# Fitting a helical minibinder to a stress-response A/B barrel protein

How does a helix grip a surface where small nonpolar patches lie among charged side chains? That was the problem at this site on a stress-response A/B barrel domain-containing protein from Mycosphaerellaceae. A loop offered glycine, valine and proline, while the helices carried lysines and acidic residues, which are costly to shield from water without a polar partner.

Target sequence: MTTVRVTAFKVTNDADIDTMLDAYKLLAKENQKHGQRYILDVKAFREIGAQYNQGYNCVAVTQFQSAEDMKFYDEECPAHKKLKETGKGKVGPPLILFGES

Starting binder, 75 residues: QSLKEQIAEKMQDVENMVKQALERFKENKKKVKFLKRRYRAFKRDVKKAMKSGKSDKTTLKVVQKHVDDFTYEMM

Modelled complex:
């Protein structure tokens, strides 16, 4: 059983949405734990429903093998730290949802 | 939608984010203490911005900058 994490962002300036999408593409390539990629899937997209999105205009979906990998993602992962630095000053509070698949 | 309503929505989003961050880091007491202190300072900054006498548009931009900067600290 894996954990699916959905992170919806309110990107303050629309031009920064592509910056966030590029940051997730880089996360997909560079994520590693002890020298091995560990994030099972990384997808990100511009939200297109507009009138229903409550301002959440950029969405990412990441999939993890375990809660331990997600803790590493949140606390230690250098690729995630780089993504956070890219987002600095560009996003308001995200909506973060968790599921199992 | 009034200035107060827009700021109230932003403050609700921030509150939800803080609750999630405190739960995520609940076993790190030093981190929790730091996050709570930063949240109080953030609320003070928003209150100061709302009392600045600036236009609604300018006030929203200042509040949004505080929100975005604080979001980075909570991540």
């Amino acid at each position: 059983m894996t954990t699916v994490r959905v992170t919806a962002f309110k990107v303050t300036n629309d031009a920064d949405i592509d910056t966030m999408l590029d940051a997730y593409k880089l996360l997909a390539k560079e994520n590693q734990k002890h020298g091995q990629r560990y994030i099972l899937d990384v997808k990100a997209f511009r939200e297109i429903g507009a009138q229903y999105n409550q301002g959440y205009n950029c969405v990412a979906v990441t999939q993890f093998q375990s809660a331990e990998d997600m803790k590493f993602y949140d606390e230690e992962c250098p690729a995630h730290k780089k993504l956070k630095e890219t987002g600095k000053g560009k996003v308001g509070p995200p909506l973060i949802l968790f599921g199992e698949s | 939608q009034s200035l107060k309503e827009q700021i109230a929505e932003k403050m609700q989003d921030v509150e939800n984010m803080v609750k999630q961050a405190l739960e995520r880091f609940k076993e790190n007491k030093k981190k929790v203490k730091f996050l709570k202190r930063r949240y109080r300072a953030f609320k003070r900054d928003v209150k100061k911005a709302m009392k600045s006498g600036k236009s609604d548009k300018t006030t929203l931009k200042v509040v949004q900058k505080h929100v975005d900067d604080f979001t980075y600290e909570m991540m």

All structures and binding outcomes here were computed, and none was checked by experiment. Each variant was built on the baseline, meaning the best design up to that point, and compared with it. Changes always refer to the binder.

## 1. V14L and D68H

So here's the deal with V14L plus D68H: the variant was predicted to bind far worse. In helix 1, V14 had rested against target P93, whereas leucine found no lasting contact. In helix 3, D68 had hydrogen-bonded to target T12 and the G92 backbone and touched G89 and V91. Histidine kept only G89.

The binder shifted, gaining contacts elsewhere but losing the salt bridge from its D13 to target K10. The larger side chains may have fitted poorly against the loop, though neither was tested alone. Both were dropped.

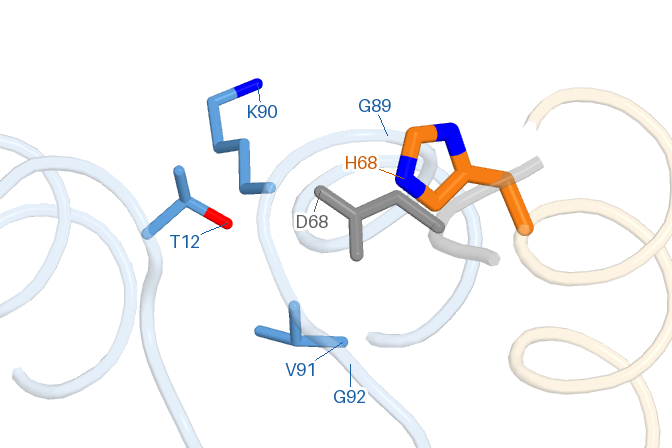
D68H beside target T12, G89, K90, V91 and G92, with the old side chain gray, the new one orange and target residues blue. In every panel, a dashed line is a polar contact in that particular model; some don't hold up in repeat predictions, and the text doesn't count them.

## 2. F25H

The short version for F25H: likely better binding. The helix 1 phenylalanine had only grazed target E75, and histidine made no consistent contact, so the contacts did not explain the gain. A smaller, more polar ring may have been easier to accommodate near an acidic surface. F25H entered the baseline.

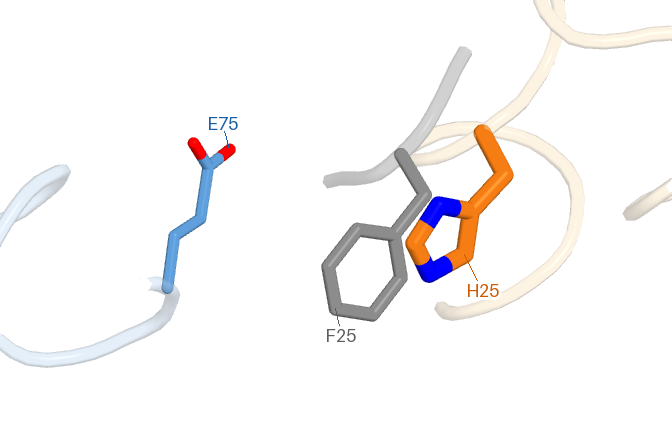
F25H with target E75.

## 3. D68N and Y72N

When D68N and Y72N were introduced into helix 3, predicted binding was weakened. N68 preserved the aspartate's contacts and added a hydrogen bond to the backbone of target G89. Y72 had lain against target K84, E85 and K88 and hydrogen-bonded to E85, but N72 reached only K88. Losing the ring looked the likelier cause, although the pairing left that open. Neither change was kept.

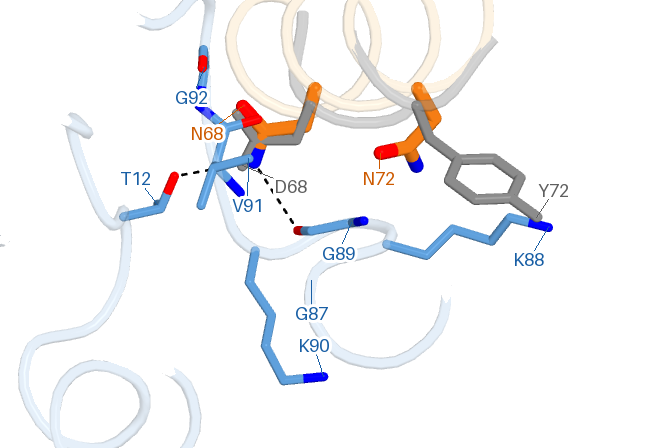
D68N and Y72N with target T12 and the stretch from G87 to G92.

## 4. T71A

With T71A, what we saw in the model was looser binding. This helix 3 threonine had sat against target V91 and G92. Alanine touched G92 and P93 instead, and binder Q64 lost contact with target T12. Threonine's branched side chain probably filled the space beside the loop better than a lone methyl group. T71 stayed.

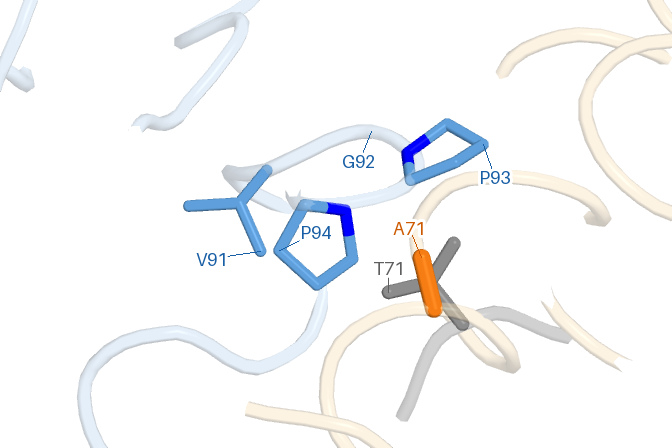
T71A with target V91, G92, P93 and P94.

## 5. A21L and M50K

Consider A21L with M50K. Relative to the baseline, predicted affinity was raised. Neither position 21 in helix 1 nor position 50 in helix 2 held a stable target contact before or after.

The binder did shift, however. Its R24 settled against target D74 and formed a salt bridge, while also approaching the like-charged target R5. Binder D13 lost its bridge to target K10, and binder Q64 and D68 lost their respective contact and hydrogen bond with target T12. The benefit was presumably indirect, through how the helices sat, and could not be assigned to either change. Both were carried forward.

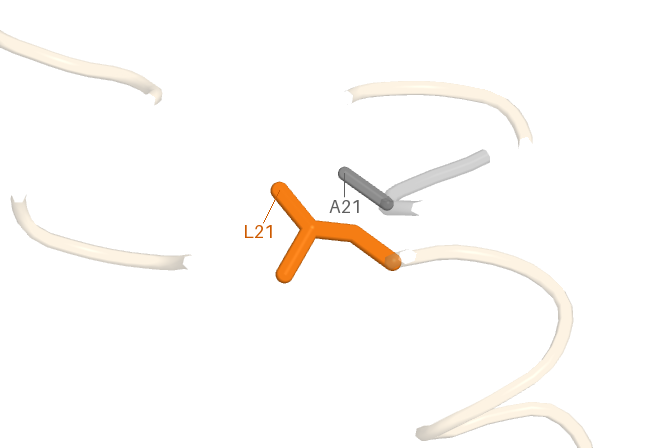
A21L, with no target residue near enough to be drawn.

## 6. H25T and M75L

Here's the deal with H25T plus M75L: it was predicted to bind worse. In the new baseline, H25 leaned on target D74 and E75 and hydrogen-bonded to E75. Threonine hardly reached E75.

At the binder's C-terminus, L75 retained methionine's backbone hydrogen bonds to target R5 and H80 and its contacts with F9, K84 and V91, while trading G87 for P94. Binder K31 picked up target E75, and binder E27 lost its salt bridge to target K71. Either change could have done the damage, and both were discarded.

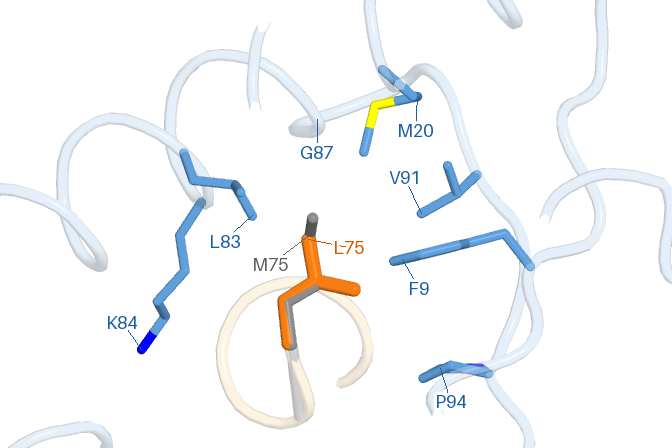
M75L among target F9, M20, L83, K84, G87, V91 and P94.

## 7. H25Y

The short version for H25Y: likely no change in binding. Tyrosine still lay against target D74 and E75, with a hydrogen bond to the D74 backbone replacing the one to E75. Binder E27 lost its salt bridge, and binder N28 its packing against target E75. Another ring able to donate a hydrogen bond apparently served about as well. H25 remained.

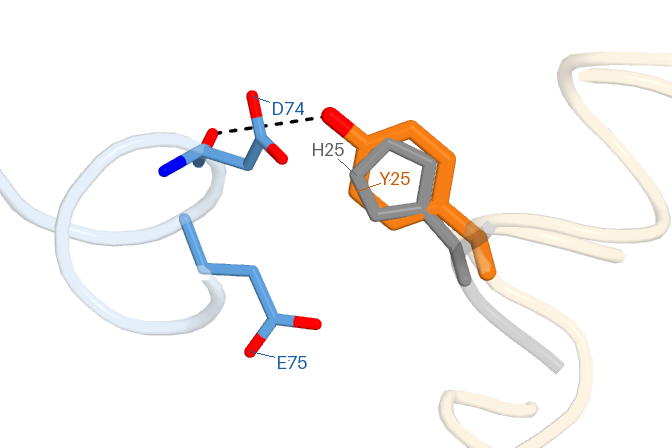
H25Y with target D74 and E75.

## 8. L35I and M74V

When L35I and M74V went into the baseline, computed binding was essentially unchanged. Position 35 in helix 2 had no regular target partner with either side chain. At the end of helix 3, valine touched target P94 as methionine had, although binder M75 lost target G87. A shorter nonpolar group seemed sufficient against that proline. The pair was not adopted.

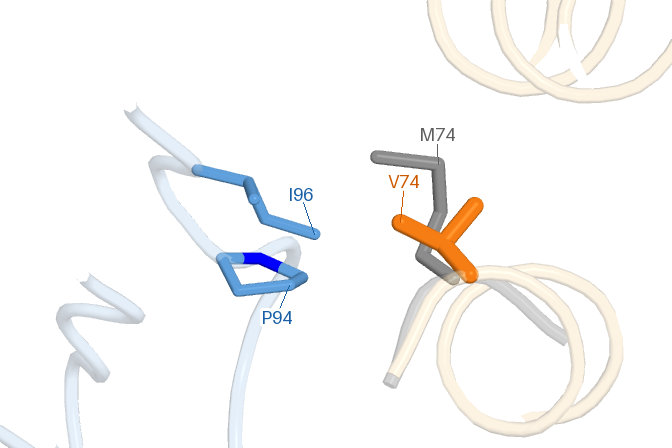
M74V with target P94 and I96.

## 9. D13L and M17W

With D13L and M17W in helix 1, what we saw was much looser predicted binding. Both positions still touched target P93, and tryptophan extended to P94. Meanwhile, binder T71 lost target V91 and binder M75 lost target G87. The bulky indole may have disturbed the neighboring fit along the loop, though removing the aspartate's charge could also have mattered. The baseline stood.

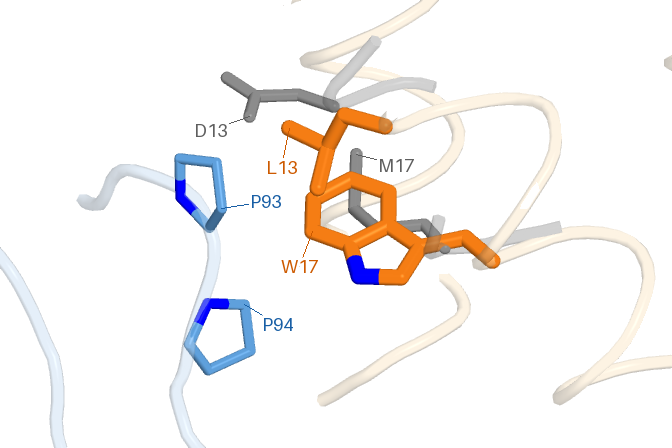
M17W and D13L with target P93 and P94.

## 10. N28Q

Consider N28Q. Expected affinity fell far below that of the baseline. N28, in the loop after helix 1, had nestled against target E75 and hydrogen-bonded to it. The variant could not be placed reliably on the target, so its contacts were unknown. Glutamine carries the same amide one methylene farther out, which suggested that reach mattered here. N28 was retained.

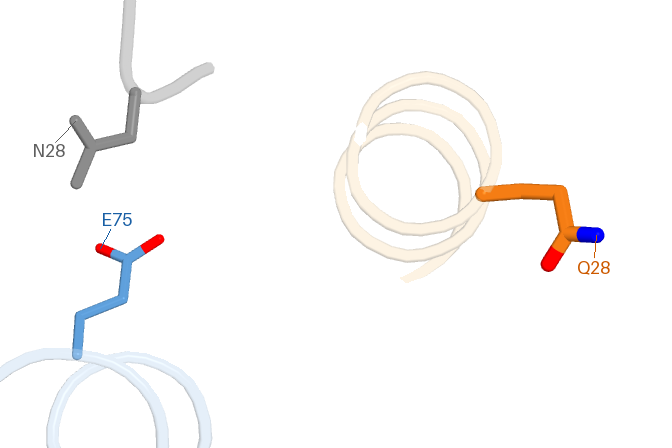
N28Q with target E75, the variant overlaid on the earlier design's pose.

## 11. R24M and E73D

So here's the deal with R24M plus E73D: it bound worse in the prediction. Methionine stayed against target D74 but could not form arginine's salt bridge, and binder M75 lost its backbone hydrogen bond to target R5. Position 73 in helix 3 merely brushed target K84 with either acid. That pointed toward R24M, without isolating it. Neither change was carried forward.

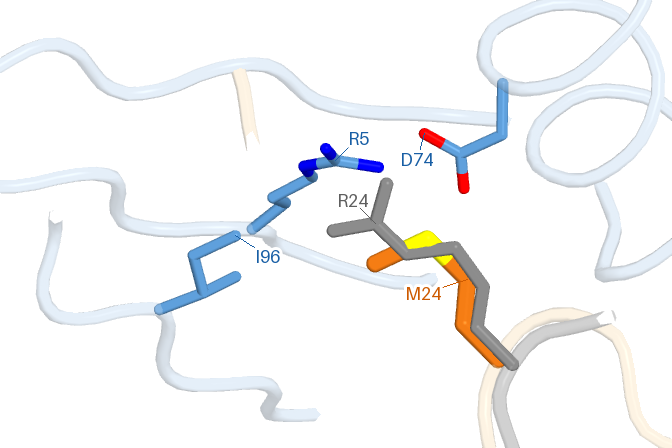
R24M with target R5, D74 and I96.

## 12. D69L

The short version for D69L: likely the same binding. This helix 3 aspartate had made only glancing contact with target K88, and leucine made none that persisted. Despite their opposite charges, the aspartate and lysine seemed to contribute little as a pair. The baseline kept D69.

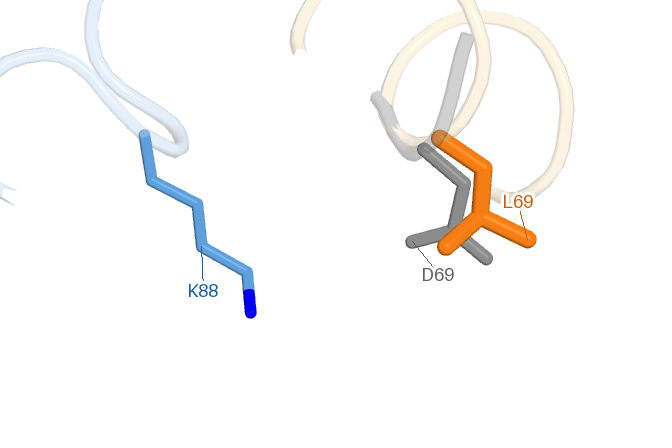
D69L with target K88.

## 13. R24N

When R24N was introduced, modelled binding was weakened. Asparagine hydrogen-bonded to target D74, giving up arginine's salt bridge and packing there. As with methionine, removing the positive charge near target R5 brought no net benefit. Pairing a long cationic side chain with D74 was apparently worth that nearby repulsion, and R24 stayed.

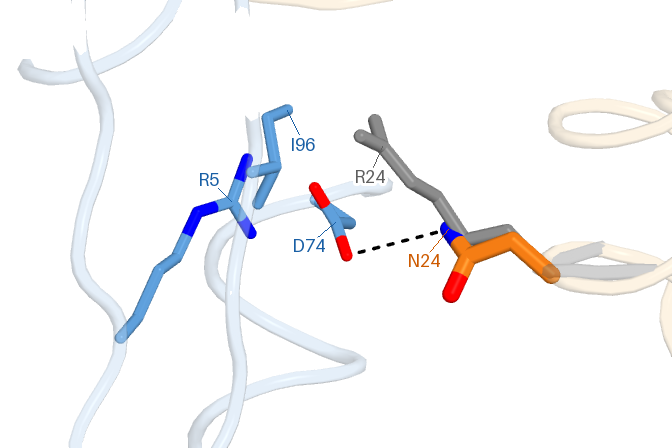
R24N with target R5, D74 and I96.

## 14. E27G

With E27G, what we saw was steady predicted binding. Removing this loop side chain erased its salt bridge to target K71, but the backbones of binder R24 and K26 gained hydrogen bonds to that lysine. Those may have compensated, or the bridge may have been worth little, as is common for ion pairs exposed to water. E27G was not adopted.

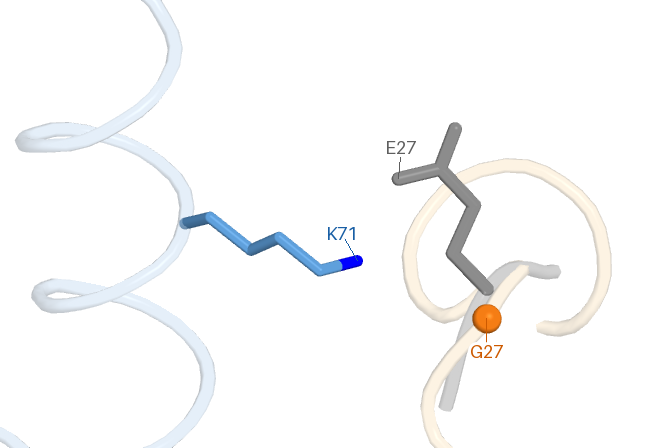
E27G with target K71.

## 15. H25N and Y72S

Consider H25N with Y72S. Relative to the baseline, predicted affinity was sharply lowered. N25 lost histidine's hold on target D74 and E75. S72 only skimmed target K84, where tyrosine had spanned K84, E85 and K88.

Binder R24 also let go of target D74, and binder E27 of target K71, although binder D69 gained a salt bridge to target K88. Removing both rings probably loosened separate parts of the interface at once, with each one's share unknown. Both changes were dropped.

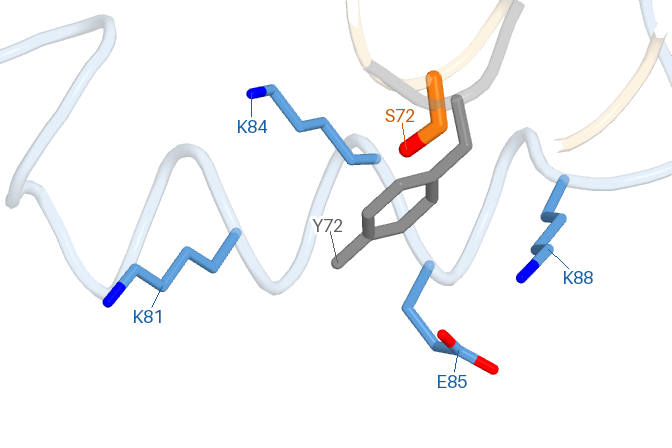
Y72S with target K81, K84, E85 and K88.

## 16. D69N

Here's the deal with D69N: it was predicted to bind about the same. The neutral amide gave up the aspartate's faint contact with target K88. Together with D69L, this suggested that the position needed neither a negative charge nor a polar group. The baseline was left alone.

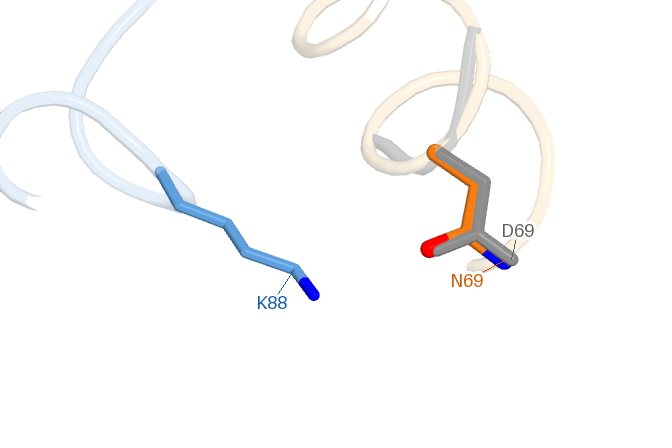
D69N with target K88.

## 17. Q6E and R38L

The short version for Q6E plus R38L: likely no difference in binding. Neither position 6 in helix 1 nor position 38 in helix 2 engaged the target consistently, before or after. Both changes moved the binder's net charge in the negative direction, apparently with little consequence at these sites. Neither was kept.

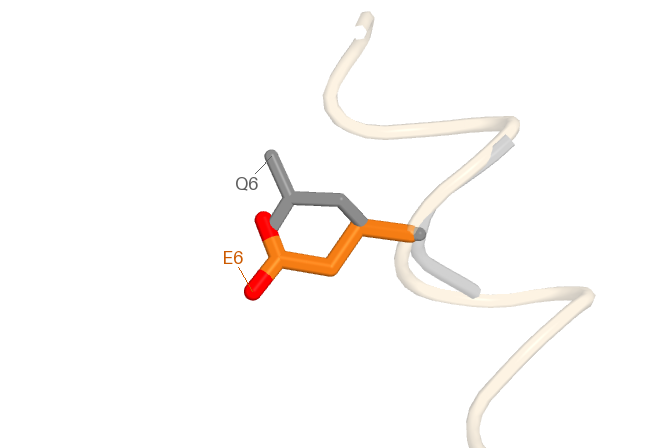
Q6E, with no target residue close enough to appear.

## 18. Y72D

When Y72D was introduced, predicted binding was weakened. Aspartate made only marginal contact with target K84 and K88 and lost the hydrogen bond to E85. A tyrosine ring can lie along the hydrocarbon stems of lysines while its hydroxyl meets a carboxylate, and a negative charge evidently did not replace that. This single change supported the reading of the asparagine and serine variants, that short side chains served this position poorly. Y72 stayed.

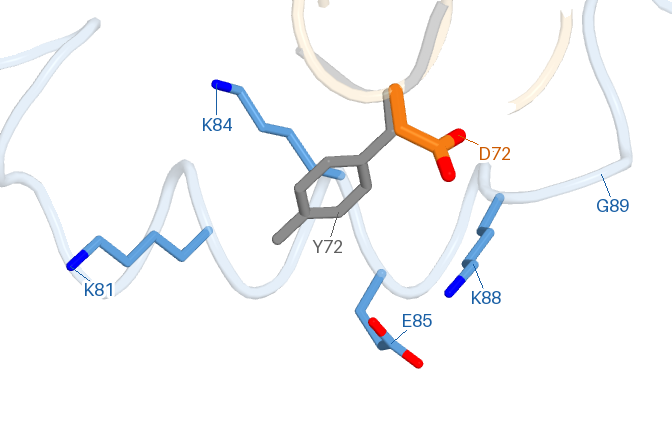
Y72D with target K81, K84, E85, K88 and G89.

## The best design and what the predictions favored

The best design was variant 5, carrying A21L, F25H and M50K. It was predicted to bind far better than the starting binder, and its interface was modelled with confidence.

Final sequence: QSLKEQIAEKMQDVENMVKQLLERHKENKKKVKFLKRRYRAFKRDVKKAKKSGKSDKTTLKVVQKHVDDFTYEMM

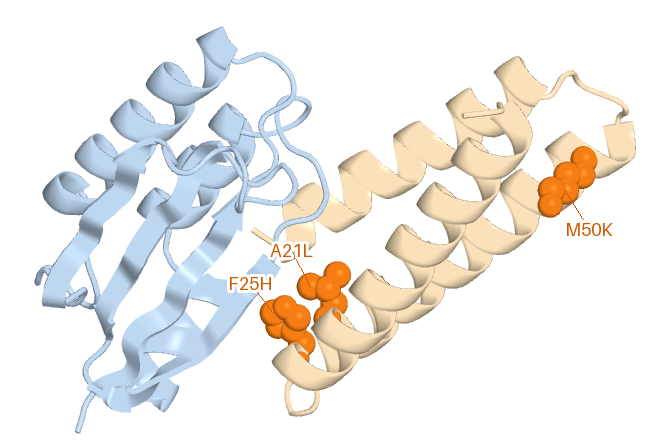
The whole final complex, with the target pale blue, the binder pale orange and side chains that differ from the start as orange spheres.

At the target's acidic D74 and E75, the predictions favored polar partners of the right reach: arginine at binder position 24 for the salt bridge, a hydrogen-bonding ring such as histidine or tyrosine at 25, and asparagine at 28. Binder L21 and K50 were favored as a pair, without steady contacts of their own.

Across target K84, E85 and K88, they favored tyrosine at binder position 72. Along the target's V91 to P94 loop, they preferred threonine to alanine at binder position 71 and accepted methionine or valine at 74. The best design also kept its D13 and M17 against target P93, and its terminal M75 against target F9 and V91 with backbone hydrogen bonds to R5 and H80, although those binder positions were never changed alone.

Binder positions 6, 27, 35, 38 and 69 tolerated the replacements tried. The predictions argued against shortening 71 or 72, neutralizing 24 and lengthening 28. Less directly, through paired changes, they also argued against removing the ring at 25 or adding bulk at 14, 17 or 68 beside the target's glycine- and proline-rich loop.